# Substitutions in a nanobody against an archaeal AsnC/Lrp protein

The target was an archaeal protein, the transcription regulator AsnC/Lrp ligand binding domain-containing protein.

Target sequence: MHETFVLINCDLGKEEQIVKSLQEIEYVKEVQATHGVYDVVAKLETKTEKELTDIVRQKILGLGPVHSVLTLFAQ

Starting nanobody, numbered sequentially rather than by an antibody scheme: EVQLVESGGGLVQPGGSLTLSCAASGFTDPISLMAWYRQAPGKKRELVAYILDGGITYYMKSVKGRFTISRDNAKNSVYLQMNSLRAEDTAVYYCAAATPGADELYWGQGTLVTVSS

The two are predicted to dock like this:
Amino acid sequence: MHETFVLINCDLGKEEQIVKSLQEIEYVKEVQATHGVYDVVAKLETKTEKELTDIVRQKILGLGPVHSVLTLFAQ
Amino acid sequence: EVQLVESGGGLVQPGGSLTLSCAASGFTDPISLMAWYRQAPGKKRELVAYILDGGITYYMKSVKGRFTISRDNAKNSVYLQMNSLRAEDTAVYYCAAATPGADELYWGQGTLVTVSS
């Protein structure tokens, strides 16, 4: 299993909407609004890096309010 | 030019303590995230801890309760207090940083920590 953190910037005031949307994604294990330079932090656990890349590209960046994602590979 | 310079590594006995420091220079934007990674011989680099500009922290499970990450924004520095060190903590420790909106990390050159009897 690969543990990864994604740090997300989104539209002002949309943090809770992003948190709720991310909680519906199967591989997202933890998510919280951070209310700082980054707006939301999520922890993902995937079997492969390809699964992670697909989730970020297709399910996170595809959310309308999301502006950017920084990925921290933990392992 | 951006630089991250780690220091404080060395040889320590099991159960001992070390403080790692990383000084960042050359950044024109605020540093939104600072982190410590480590790489043991023959293993992939792994995230040890991070700290955000607002003070939110993360620790990998094996170091939680033993390591403390902190930052001094005035000095653009991050620290890792390592207590109760174990042989499995032996690794090269790398400082990493990101700026707002970046999609990749800046990296230091690493400092070696050896935990051995």
């Amino acid at each position: 299993m690969h543990e990864t953190f994604v740090l997300i910037n989104c539209d002002l005031g949309k943090e809770e909407q992003i948190v709720k949307s991310l909680q519906e994604i199967e591989y997202v294990k933890e998510v919280q609004a951070t209310h700082g330079v980054y707006d939301v932090v999520a922890k993902l656990e995937t079997k492969t890096e390809k699964e992670l890349t697909d989730i970020v590209r297709q399910k996170i960046l595809g959310l309308g309010p999301v502006h950017s994602v920084l990925t921290l590979f933990a392992q | 030019e951006v630089q991250l310079v780690e220091s404080g590594g060395g040889l320590v006995q099991p159960g001992g303590s070390l403080t790692l420091s990383c000084a960042a220079s050359g950044f024109t934007d605020p540093i939104s995230l600072m982190a410590w990674y480590r790489q043991a011989p023959g293993k992939k680099r792994e995230l040890v801890a991070y700290i955000l500009d607002g003070g939110i922290t993360y620790y990998m499970k094996s170091v939680k309760g033993r390591f403390t990450i902190s930052r001094d924004n005035a000095k653009n520095s991050v620290y890792l207090q390592m207590n109760s060190l174990r042989a499995e903590d032996t690794a090269v420790y790398y400082c990493a940083a990101a700026t707002p909106g970046a999609d990749e990390l800046y990296w230091g050159q690493g400092t070696l920590v050896t935990v051995s009897s």

Every structure and every change in binding here came from a computational prediction, and none was measured.

1. The first mutant made two substitutions in the starting nanobody, D53I in CDR2 and T99V in CDR3. D53 had rested against target V37, while T99 only grazed target Y38. The short version of the prediction: likely no change in binding, so the starting design remained the parent. Both new side chains kept the old contacts, which suggested that extra hydrophobicity at these spots had little to offer.

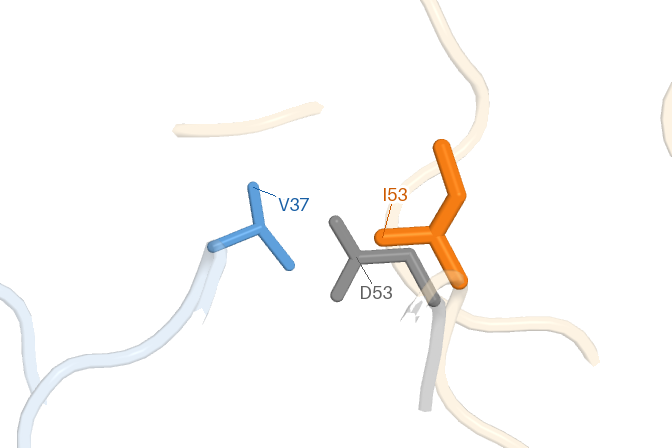
Binder substitution D53I beside target V37, with the old side chain in gray, the new one in orange and the target in blue. Each close-up shows one of several predicted models, with close polar atoms joined by dashes; the text counts only contacts that most of the models share.

2. Next came Y50W in CDR2 with A98K in CDR3. Y50 had lain against target F5 and L72, and A98 had brushed target Y38 and L70. The pair yielded a binder predicted to grip the target less firmly than the parent did, and it was dropped. The mutant could not be placed reliably on the target, so no contacts showed which substitution was responsible.

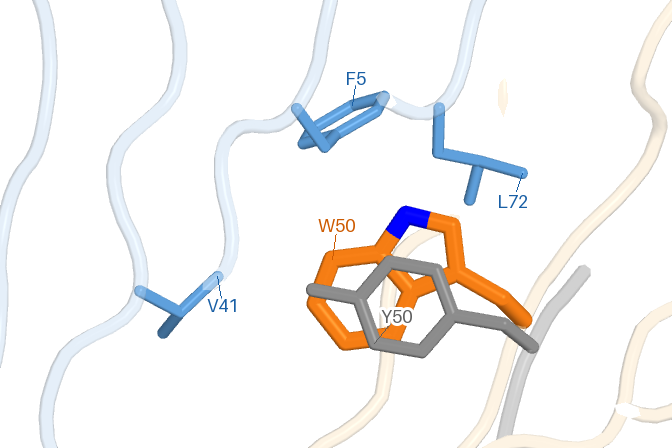
Binder substitution Y50W with target F5, V41 and L72.

3. E104T changed a CDR3 glutamate that had made only glancing contact with target L70. After this substitution, the binder was expected to show about the same affinity as the parent, which stayed in place. Threonine met L70 just as lightly, so the charge at this peripheral position probably mattered little.

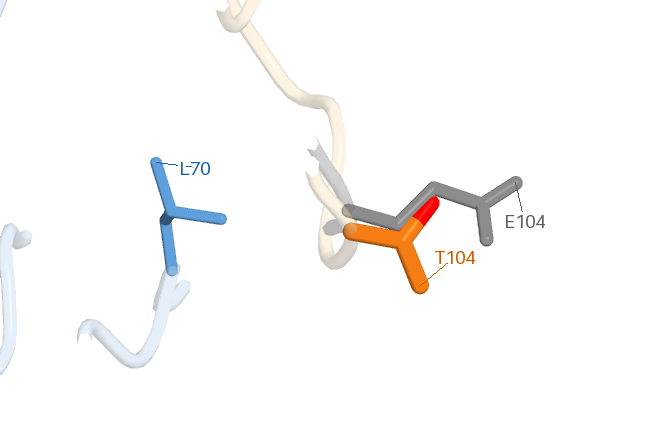
Binder substitution E104T near target L70.

4. S32W in CDR1 was paired with Y58I in CDR2. S32 had nestled against target V37 and Y38, hydrogen bonding to the latter, and Y58 had leaned on target F5 and hydrogen bonded to target E3. The modeling suggested that the pair greatly loosened binding, and the parent was kept. No dependable arrangement of the complex emerged. Tryptophan may have been too large for the serine's niche, but its effect could not be separated from that of Y58I.

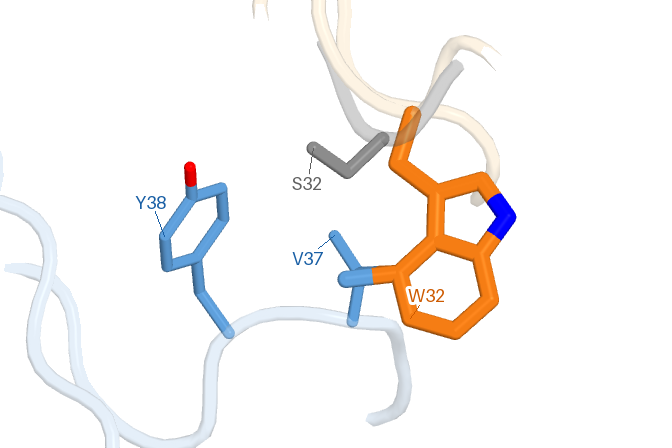
Binder substitution S32W with target V37 and Y38.

5. D103L replaced a CDR3 aspartate that had skimmed target V69 and L70. In short, the prediction was worse binding, and leucine was not retained. It lightly touched those residues and target S68. Elsewhere, binder T99 gained a backbone hydrogen bond to target Y38, but binder S32 lost its hydrogen bond to that tyrosine and binder L52 lost contact with it. The cost may therefore have arisen indirectly, around Y38.

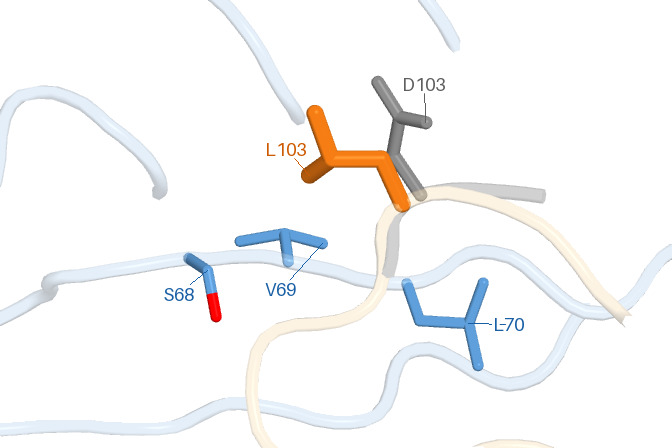
Binder substitution D103L near target S68, V69 and L70.

6. This mutant combined I56G in CDR2 with L105Q in CDR3. I56 had sat against target T34, and L105 against target L70 and L72. The result was a binder with a far weaker predicted grip than the parent, and it was set aside. Its position on the target was uncertain. Both substitutions removed nonpolar surface from the interface, so either could plausibly have done the damage.

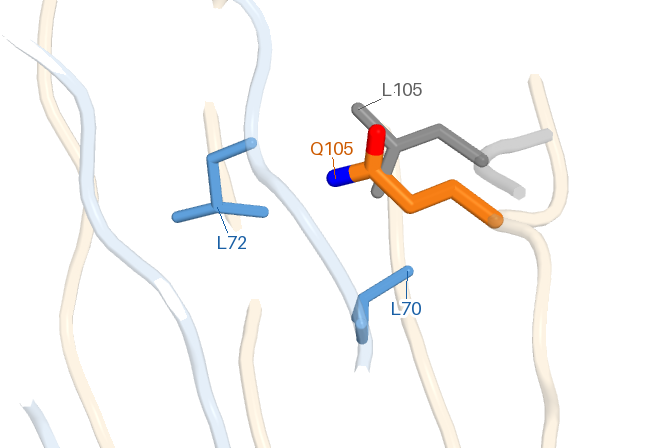
Binder substitution L105Q with target L70 and L72.

7. Y50W returned, now alongside D53E. In the parent, Y50 contacted target F5 and L72, and D53 contacted target V37. After these substitutions, the binder showed a gain in predicted affinity and became the new parent. W50 kept both of the tyrosine's partners and also reached target V41, E53 stayed against V37, and binder M60 picked up target A74. The larger indole ring probably covered the hydrophobic patch more fully, although this mutant alone could not divide the credit.

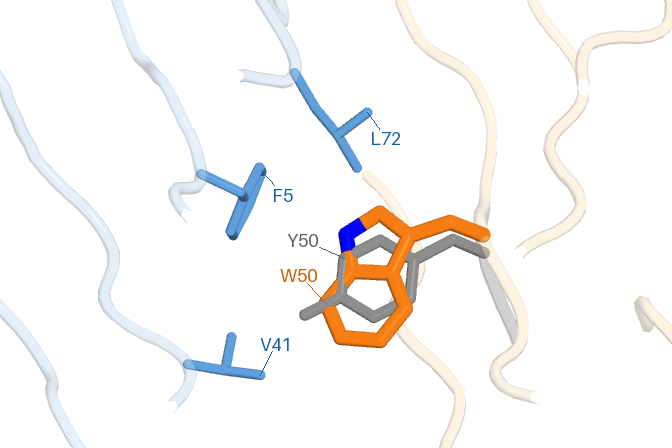
Binder substitution Y50W among target F5, V41 and L72.

8. On the parent carrying W50 and E53, L33W in CDR1 was combined with P100Y in CDR3. L33 had touched target L7 and L72, and P100 had touched target V37. The modeled complex pointed to much looser binding, so neither was kept. W33 held the same partners and Y100 added target N9, but binder W50 lost target L72 and binder M60 lost target A74. The added bulk may have propped the two surfaces apart.

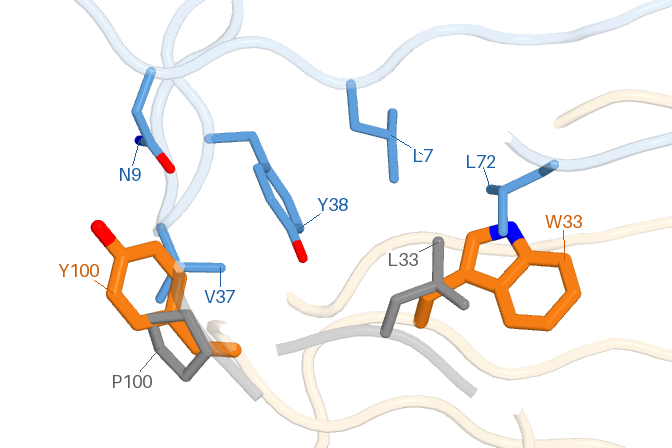
Binder substitutions L33W and P100Y with target L7, N9, V37, Y38 and L72.

9. L52Y and Y58D both fell in CDR2. L52 had fitted against target L7 and Y38, and Y58 in this parent lay against target F5. The predicted outcome, briefly: likely far worse binding, and the parent stood. There was no trustworthy placement to inspect. Crowding at position 52 or a new charge beside the nonpolar F5 could have been responsible, but both remained conjectures.

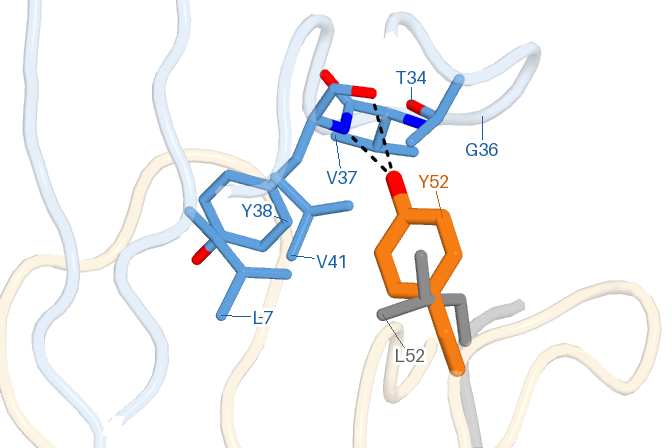
Binder substitution L52Y with target residues including L7, V37 and Y38.

10. S32R replaced the CDR1 serine that had contacted target V37 and Y38 and hydrogen bonded to Y38. It yielded a binder expected to hold the target less firmly than the parent, and it was discarded. Arginine still touched both residues but lacked the hydrogen bond. Binder L52 traded target L7 for V37, binder W50 lost target F5, and binder P100 lost target V37. The long side chain seemed to unsettle a site suited to a small polar one.

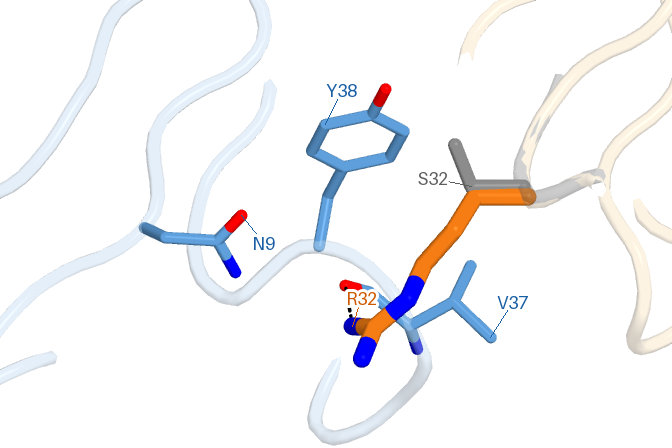
Binder substitution S32R with target N9, V37 and Y38.

11. L52D put aspartate in place of the leucine lying against target L7 and Y38. Afterward, the binder showed a loss in computed affinity relative to the parent, so leucine stayed. D52 touched target V37 and hydrogen bonded to its backbone, while binder L33 and W50 reached target Y38 and L7, respectively. However, binder I56 lost target T34 and binder P100 lost target V37. The new hydrogen bond apparently did not repay the cost of putting a charge among nonpolar side chains.

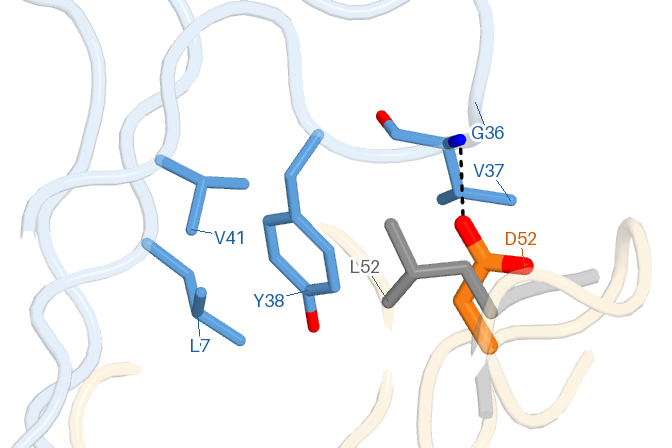
Binder substitution L52D with target L7, G36, V37, Y38 and V41.

12. L33F changed the CDR1 leucine that rested on target L7 and L72. The modeled complex suggested that this loosened binding versus the parent, and it was not carried forward. Phenylalanine kept those partners and added target Y38, and binder W107 reached target Q75. Yet binder L52 lost target L7, and binder L47 lost both its packing and its backbone hydrogen bond with target A74. As may have happened with tryptophan here, an aromatic ring seemed to fit only at the expense of other contacts.

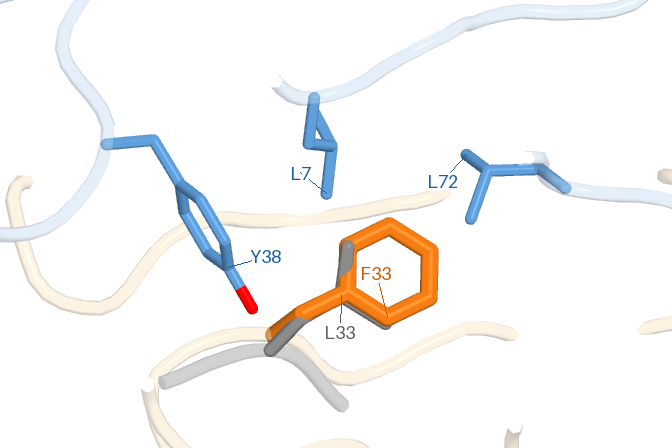
Binder substitution L33F with target L7, Y38 and L72.

13. I56L and Y58M were made together in CDR2, where I56 had contacted target T34 and Y58 target F5. The prediction in brief: likely no change, which left the parent as it was. L56 only grazed T34, while M58 stayed on F5. Binder Y37 moved its hydrogen bond from the backbone of target F73 to that of L72, and binder L47 let go of target A74. Meanwhile, binder W50 gained target L7 and binder M60 gained target E3. These shifts may have canceled out, and the aromatic ring at 58 appeared dispensable.

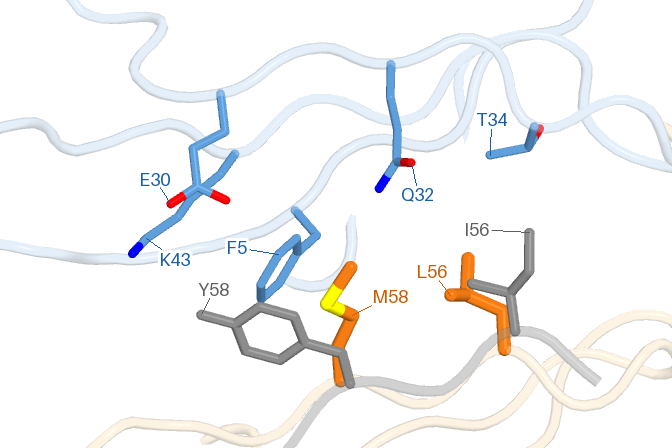
Binder substitutions Y58M and I56L with target F5, E30, Q32, T34 and K43.

14. W50Y restored the original tyrosine while leaving E53 in place. W50 had spanned target F5, V41 and L72. The reversion yielded a binder predicted to grip less firmly than the parent, so tryptophan remained. Tyrosine held only L72, and binder M60 lost target A74. This mutant isolated the benefit of tryptophan and supported the inference that its broader ring suited the patch.

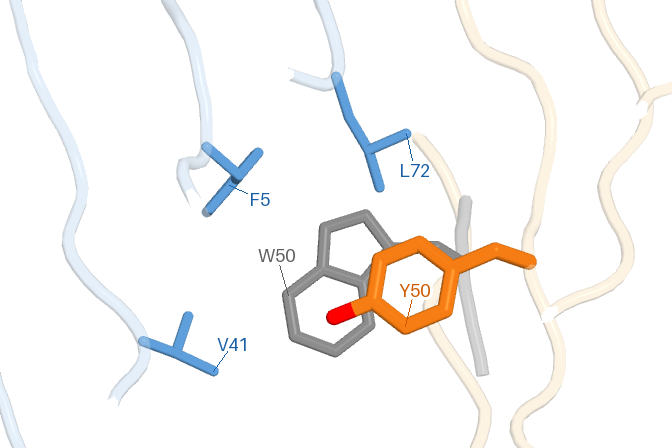
Binder substitution W50Y with target F5, V41 and L72.

15. T99V was now tried alone, at the CDR3 threonine that just reached target Y38. After the substitution, predicted affinity was roughly on a par with the parent's, and threonine was kept. Valine made the same faint contact. Binder E53 gained a hydrogen bond to the backbone of target V37 and binder M60 met target F5, but these additions brought no evident benefit.

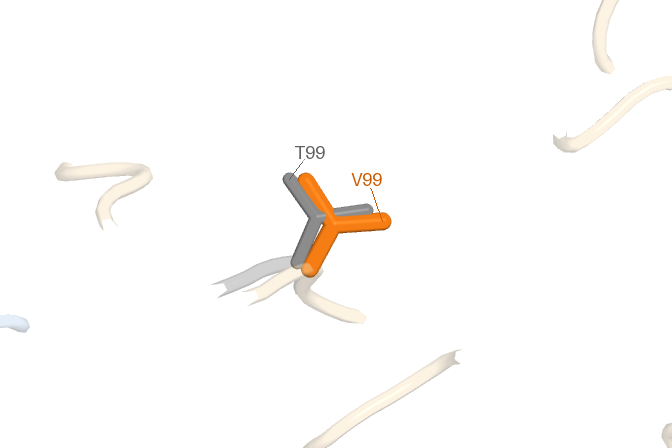
Binder substitution T99V, with no target residue near enough to be drawn.

16. Y58G removed the CDR2 side chain that had leaned on target F5. The modeled complex suggested that this greatly tightened binding, and the mutant became the parent. Glycine itself hardly touched F5. In the binder's framework, however, K44 formed a salt bridge with target E49 and settled against target A74, which binder L47 released. Binder Y37 also switched its hydrogen bond from the backbone of target F73 to that of L72. Removing the ring may have let the nanobody seat itself differently. The Y37 and L47 shifts had also appeared in the neutral mutant carrying M58, so the K44 contacts offered the likelier explanation.

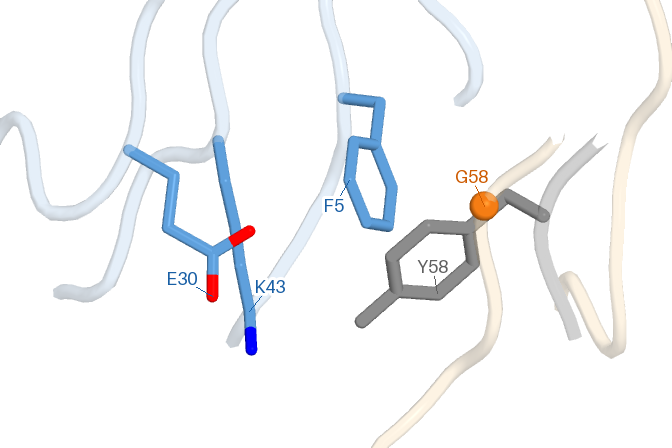
Binder substitution Y58G with target F5, E30 and K43.

17. G54N in CDR2 and D103M in CDR3 were added to the parent carrying G58. G54 had made no consistent contact with the target, and D103 had brushed target L70. With both, the binder showed a gain in predicted affinity over the parent, and both were kept. N54 hydrogen bonded to the backbone of target T34, while M103 only skimmed target V69 and L70. The hydrogen bond was a plausible contributor, but neither substitution was tested alone.

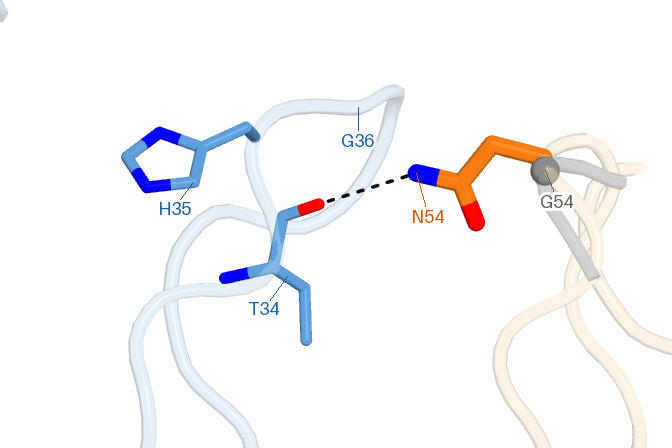
Binder substitution G54N with target T34, H35 and G36.

The best design overall carried Y50W, D53E, G54N, Y58G and D103M. It was predicted to bind far better than the starting nanobody, and its interface was modeled with confidence.

Final sequence: EVQLVESGGGLVQPGGSLTLSCAASGFTDPISLMAWYRQAPGKKRELVAWILENGITGYMKSVKGRFTISRDNAKNSVYLQMNSLRAEDTAVYYCAAATPGAMELYWGQGTLVTVSS

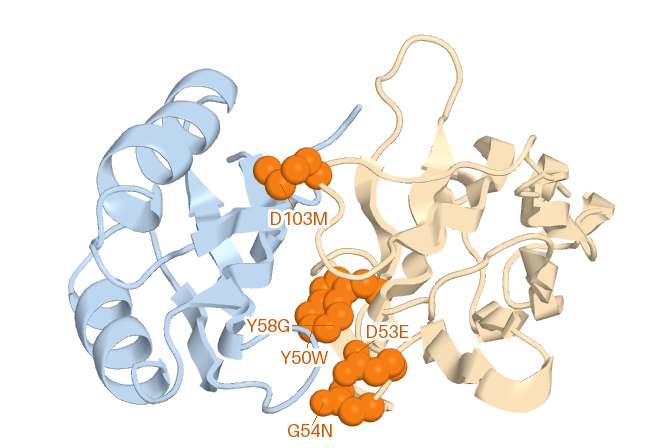
The whole final complex, with the target in pale blue, the binder in pale orange and the side chains that differ from the start as orange spheres.

So what did this target want from a binder? The predictions favored close hydrophobic cover of the target's strand residues F5, L7, V41 and L70 and its loop residues Y38 and L72. On the binder, that meant a broad tryptophan at 50 and leucines at 33 and 52. Aliphatic side chains at 56 and 105 also appeared useful, though the evidence came only from paired substitutions. At 58 the predictions favored glycine, perhaps because it made room for the framework to engage.

Around that core, the favored design had well-placed polar groups. A small serine at binder position 32 hydrogen bonded to target Y38, and binder Y37, E53 and N54 bonded to the target backbone at L72, V37 and T34, respectively. Framework K44 and K61 formed salt bridges with target E49 and E45, and framework R45 paired backbone to backbone with target Q75, although no framework position was itself varied.

The predictions disfavored arginine at binder position 32, phenylalanine at 33 and aspartate at 52, and they strongly disfavored the double mutants that put large aromatics at those positions. The substitutions tried at 99 and 104 made little difference. Adding contacts was not enough in itself: several new side chains gained a partner while others nearby lost theirs, and predicted binding fell.